# A helical minibinder against the chaperone NapD

The starting design was a 76-residue helical minibinder that laid its first two helices across the β-strands and neighbouring loops of the chaperone NapD from Planctomycetaceae.

Target sequence: MIASVVVTFENECDEQPVILETLASHPQIEIGHCLPGNSRVPMTIEAENPKELETVTHHLQDHPQVRFVDVVYVHYEDVSEQING

Starting design: SSIEEKITEIRIFFEAFLEILKKAAKNMTDEEKEKMAENILDSLVELFADEDDYEEIKKILYEEFFDKYYEILFNN

On binder helix 1, F13 and F17 covered the target's V6 and P42, I20 rested against its E30 and T44, and L21 met its I2. Binder E9 hydrogen-bonded to target N38, and I12 lay against target L35. On helix 2, the binder's M36, N39 and I40 gathered around target Y73, while S43 hydrogen-bonded to the backbone of target V72. Farther along, binder L47 and F48 met the target's V6 and R40, respectively.

All structures and binding effects described here were computed, and none was measured. Mutations always refer to the binder, and each mutant was built from and compared with the working design, the strongest predicted binder at that point.

## F13→I and N27→K

With F13→I and N27→K, predicted binding was essentially unchanged. The phenylalanine had spanned the target's V6, R40 and P42, whereas isoleucine kept only P42. The new loop lysine merely grazed target E46. Contacts gained between binder E32 and target H75, and between binder I40 and target S4, may have offset the smaller footprint. The starting design stayed in place.

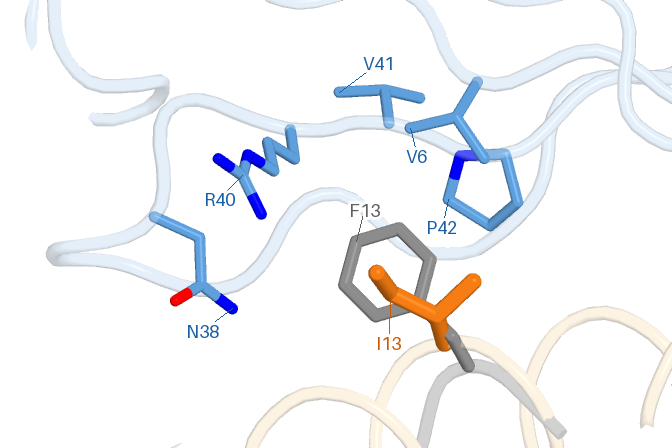
F13→I beside target V6, R40 and P42, with the old side chain gray, the new one orange and target residues blue. These views use one predicted model apiece and draw its polar contacts as dashes; only those that persist from model to model count as bonds in the text.

## A16→S and S43→A

Combining A16→S with S43→A improved predicted binding. Alanine 16 had only brushed target P42, but serine lay against target H33 and hydrogen-bonded to its backbone. On helix 2, alanine 43 gave up the hydrogen bond to target V72 while staying in contact. The new bond to the target loop is a plausible source of the gain, though neither mutation was tested alone. Both entered the working design.

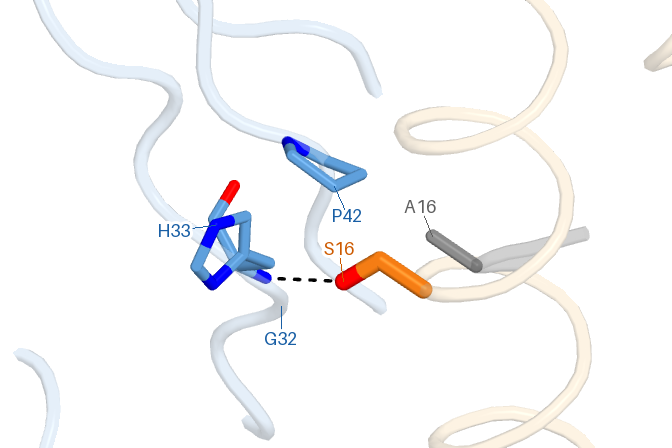
A16→S with the target's G32, H33 and P42.

## F13→W and L47→T

Predicted binding was sharply reduced by F13→W with L47→T, and the mutant could not be placed reliably on the target. Binder F13 and L47 had both touched target V6. A bulkier ring might crowd that patch, and a small polar threonine might cover it poorly, but without a dependable structure these remain guesses. Neither was kept.

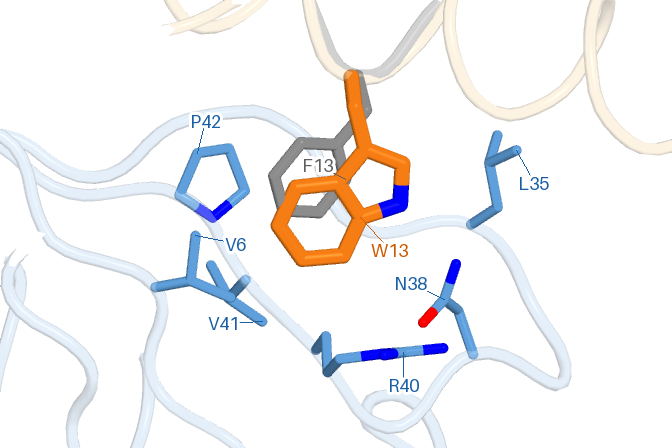
F13→W near target V6, R40, V41 and P42.

## I20→V and M36→L

The pair I20→V and M36→L reduced predicted binding and was dropped. Valine, one carbon shorter than isoleucine, kept the target's E30 and T44 but no longer reached I31, G32 or M43. Binder L21 also lost target T44. Leucine 36 held target Y73 and added H75, so the thinner packing around position 20 seems the likelier cause.

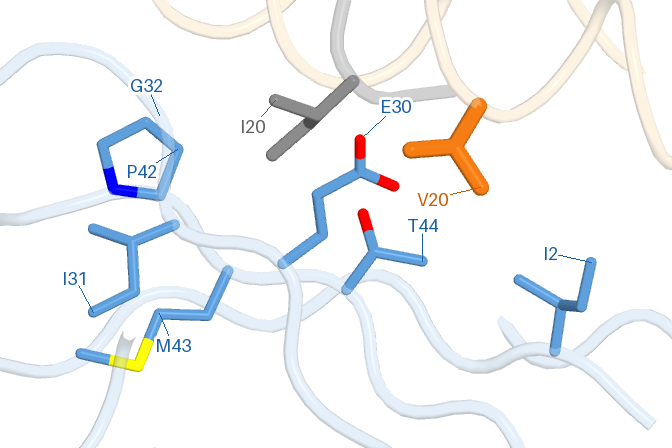
I20→V among target E30, I31, G32, M43 and T44.

## I20→M and A24→P

Predicted binding improved with I20→M and A24→P. Methionine retained the target's E30, G32, M43 and T44 and traded I31 for P42. Its long, unbranched side chain may follow this surface across neighbouring strands more closely than isoleucine can. Proline 24 touched target I2, as alanine had, and binder L21 now joined it there. The contributions could not be separated, and both mutations were carried forward.

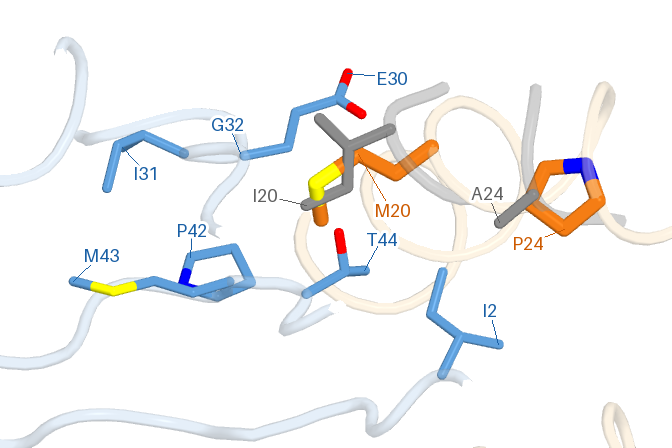
I20→M and A24→P with target I2, E30, P42, M43 and T44.

## S2→I and A43→N

Together, S2→I and A43→N reduced predicted binding. Binder position 2 had no stable contact with the target before or after. Asparagine 43 stayed against target V72 and restored a hydrogen bond to its backbone, which would ordinarily be favorable. The contacts therefore did not explain the loss, and the working design was left as it was.

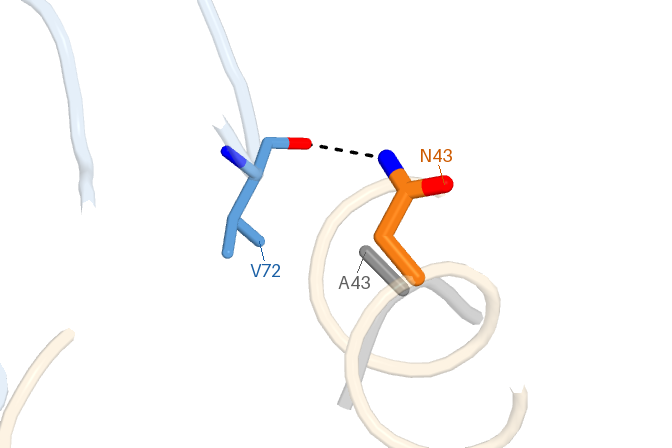
A43→N next to target V72.

## M20→Q and N27→K

A large reduction in predicted binding followed M20→Q with N27→K. Glutamine hydrogen-bonded to target T44 and still met E30, but it let go of G32, P42 and M43. Binder L21 lost target I2 as well. Position 27 stayed clear of the target, which suggests that a polar amide at 20 was a poor exchange for methionine's broad nonpolar contact. The mutant was discarded.

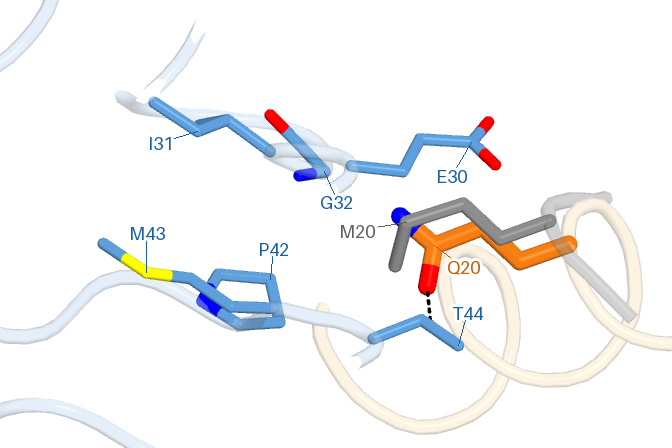
M20→Q with target E30, G32, P42, M43 and T44.

## F13→H, N27→K and K35→E

The triple mutant F13→H, N27→K and K35→E left predicted binding about the same. Histidine kept phenylalanine's contacts with the target's R40, V41 and P42 and lost only V6, so a smaller, more polar ring appeared acceptable here. Binder K27 made no lasting contact, and position 35 just skimmed target Y73 with either charge. None of these was adopted from this mutant.

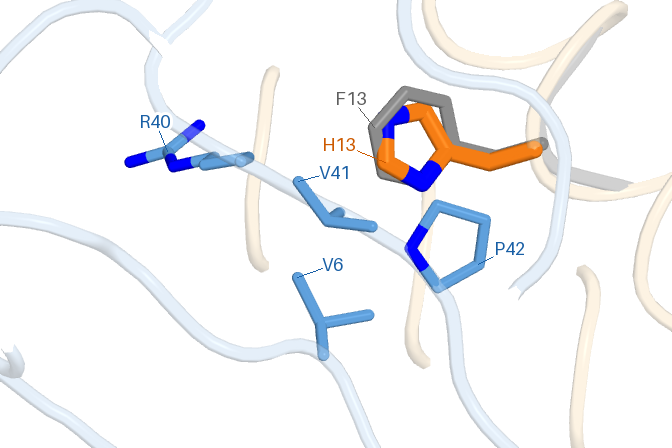
F13→H against target V6, R40, V41 and P42.

## E9→Y and L44→I

Predicted binding was effectively unchanged by E9→Y and L44→I. Binder E9 had by now only a marginal contact with target N38, and tyrosine settled against target L35 instead. Isoleucine 44 lost leucine's faint touch on target V6, while binder I40 and F48 slipped off target Y73 and R40. Gains on helix 1 may have balanced losses on helix 2, and the working design stood.

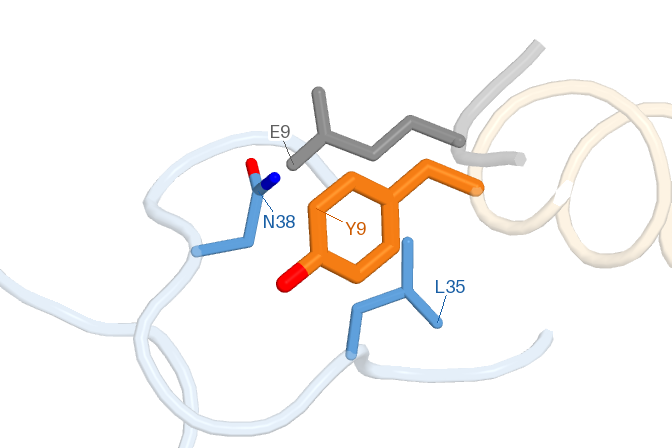
E9→Y beside the target's L35 and N38.

## F17→M and L21→H

Introducing F17→M and L21→H greatly reduced predicted binding. Methionine kept the target's S4 and P42 and reached V72, but abandoned V5 and V6, which the flat phenyl ring had covered. Histidine 21 stayed on target I2 and exchanged T44 for a hydrogen bond to S4. That bond probably could not repay the loss of nonpolar packing at the centre of the interface. Both were rejected.

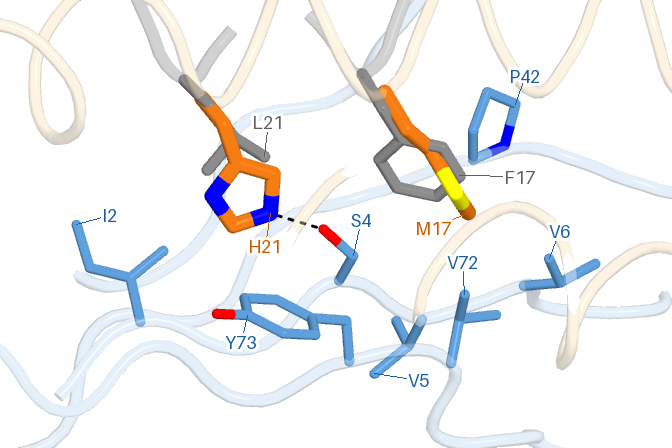
F17→M and L21→H over target I2, S4, V5, V6 and P42.

## F13→V and A43→W

F13→V with A43→W also reduced predicted binding heavily and was set aside. Valine touched the target's L35 and P42 but lost V6, R40 and V41. Tryptophan spread over target V6, D70 and V72, yet binder I40, L47 and F48 all lost contacts. Since isoleucine at 13 had been tolerated, the large indole propping helix 2 away is an attractive explanation, although valine may have contributed.

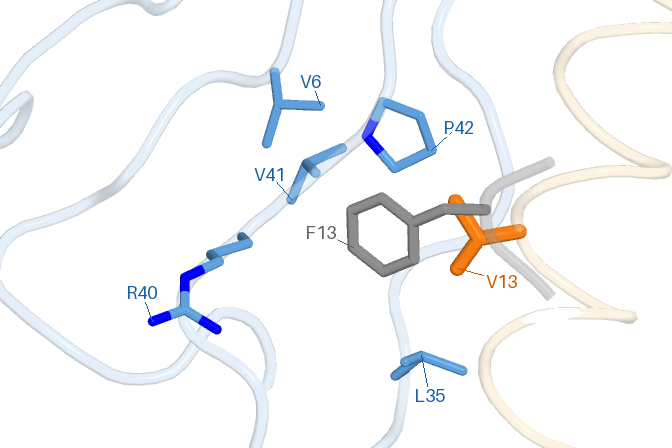
F13→V with target V6, L35, R40, V41 and P42.

## I12→S, F13→H and E34→K

With I12→S, F13→H and E34→K, predicted binding was improved. Serine kept target L35 and released H33, histidine retained target R40 and P42 but not V6 or V41, and position 34 remained off the interface. Meanwhile binder E9 formed a salt bridge with target R40, S16 met target P42, and L44 met target V72. Smaller side chains may have let helix 1 seat better, though histidine had brought no gain in its earlier combination. All three joined the working design.

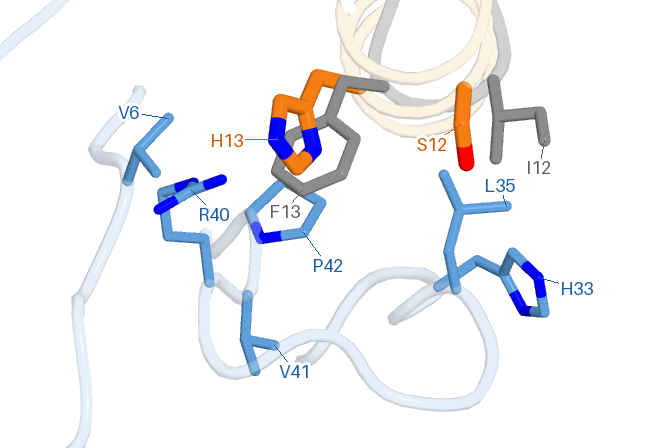
F13→H and I12→S near target H33, L35, R40 and P42.

## A43→N and F74→I

Pairing A43→N with F74→I improved predicted binding, and both were retained. Asparagine again added a hydrogen bond to the backbone of target V72, while position 74, on binder helix 3, had no steady contact with the target either way. The same bond had accompanied a loss when paired with S2→I, so it cannot simply take the credit. The partner mutation or the remodelled helix 1 may have made the difference.

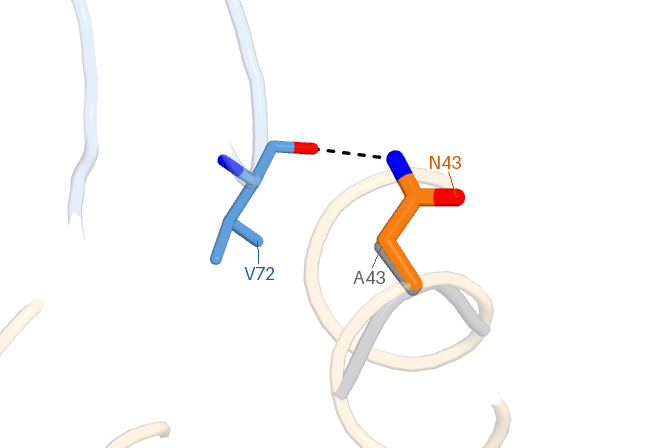
A43→N alongside target V72.

## E9→W and S12→E

Predicted binding fell steeply with E9→W and S12→E. Binder E9 had touched target L35, hydrogen-bonded to N38 and paired with R40, whereas tryptophan only leaned on N38. Glutamate 12 put a charge beside the nonpolar target L35. Binder H13 and L47 gained hydrogen bonds to target R40, but these apparently did not make up for the lost salt bridge or the misplaced charge. Neither mutation was kept.

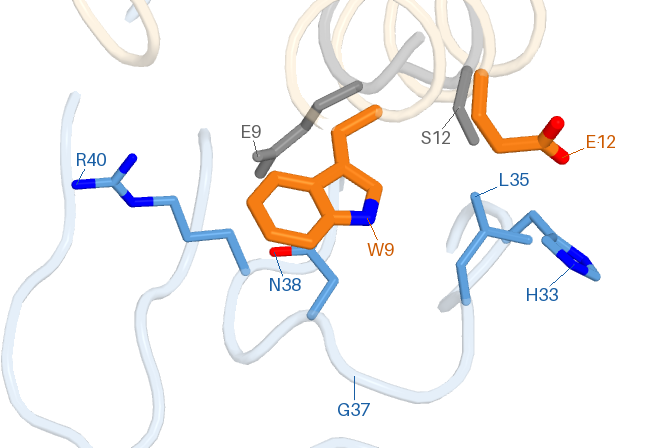
E9→W and S12→E by target L35, N38 and R40.

## I40→E and L47→H

The mutant carrying I40→E and L47→H had greatly reduced predicted binding and no trustworthy binding orientation. Binder I40 had rested on target Y73, and L47 on target V6 and D70. Making both more polar plausibly stripped helix 2 of its hydrophobic footing, and the working design kept the original residues.

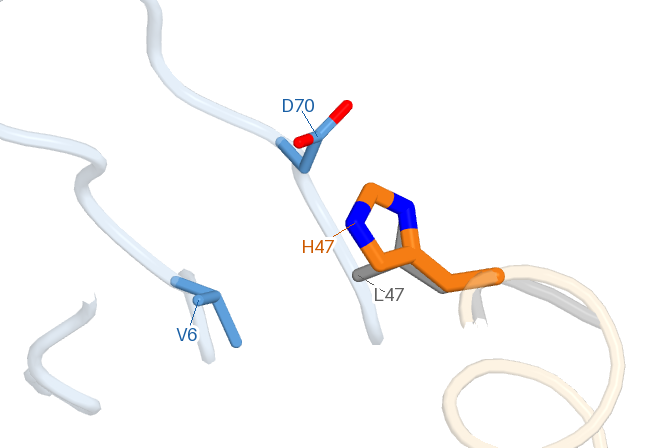
L47→H near target V6 and D70, with the mutant overlaid on the earlier design's pose.

## S12→K and F17→M

S12→K and F17→M reduced predicted binding severely, leaving the placement of the binder uncertain. Lysine replaced a small residue beside target L35 with a long, charged one, and methionine removed the ring covering target S4, V5, V6 and P42. Both mutants containing F17→M fared badly, which casts suspicion on it without isolating it. This pair was dropped.

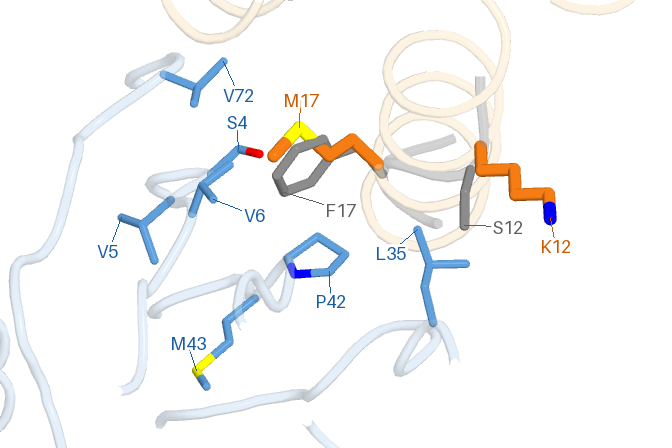
F17→M and S12→K with target S4, V5, V6, L35 and P42.

## S12→V and M20→L

Predicted binding was much reduced by S12→V with M20→L, so neither was carried forward. Valine kept target L35 and added H33, as isoleucine once had. Leucine preserved methionine's contacts except for target P42. Branched side chains might disturb the seating of helix 1, but such modest contact changes did not readily account for so large a loss.

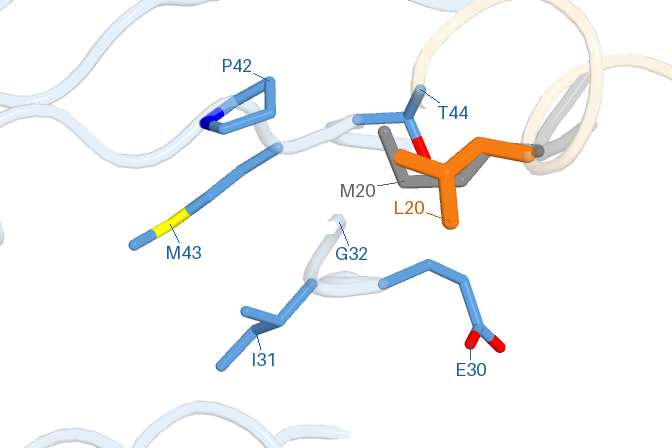
M20→L among target E30, I31, G32, P42, M43 and T44.

## M20→H and N43→F

M20→H with N43→F caused a large reduction in predicted binding, and no reliable complex emerged. A rigid, polar ring replaced the methionine that had stretched from target E30 to P42 and T44. Phenylalanine could not make asparagine's hydrogen bond to target V72 and, like tryptophan, may have been too bulky. Both were discarded.

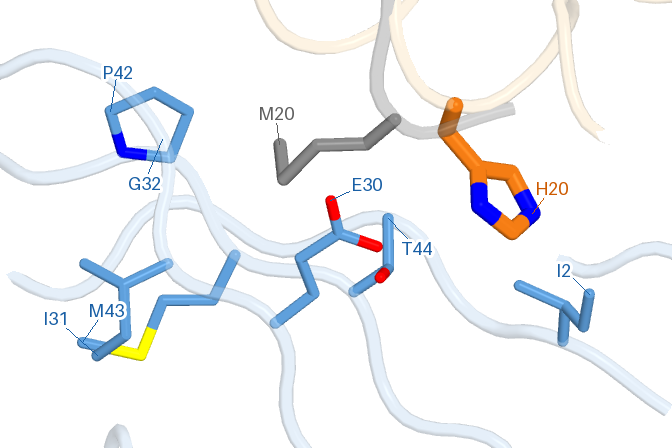
M20→H near target E30, P42, M43 and T44, with the mutant superposed on the earlier design's pose.

## The final design

The best design overall was the one that emerged from A43→N and F74→I. Relative to the start it carried I12→S, F13→H, A16→S, I20→M, A24→P, E34→K, S43→N and F74→I. Its predicted binding was greatly improved, and its interface was modelled with confidence.

Final design: SSIEEKITEIRSHFESFLEMLKKPAKNMTDEEKKKMAENILDNLVELFADEDDYEEIKKILYEEFFDKYYEILINN

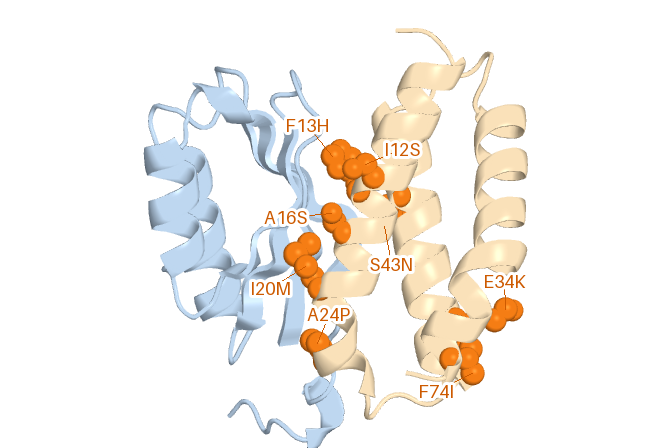
The whole final complex, with the target pale blue, the binder pale orange and side chains that differ from the start as orange spheres.

## What this target wants from a binder

The predictions favor a nonpolar core laid across the target's strands, although mutations always came in groups and single-position preferences are inferred. On binder helix 1, that means phenylalanine at 17 over target S4, V5, V6 and P42, leucine at 21, and a flexible methionine at 20 spanning target E30 to G32 and P42 to T44. On helix 2, they favor hydrophobic residues at 40, against target Y73, and at 47, against target V6.

Around that core, the predictions favor compact or polar residues on the binder: serine at 12 beside target L35, serine at 16 bonding to the backbone of target H33, and glutamate at 9 positioned to pair with target R40. Binder position 13 accepted phenylalanine, isoleucine or histidine against target P42. Position 43 suited a modest side chain by target V72, with asparagine's backbone hydrogen bond present in both a gain and a loss.

The choices to avoid, on these predictions, are tryptophan at binder position 13, large aromatics at 43, charges at 12, and shorter or polar replacements in the core. Extra hydrogen bonds did not rescue mutants that gave up the central nonpolar packing.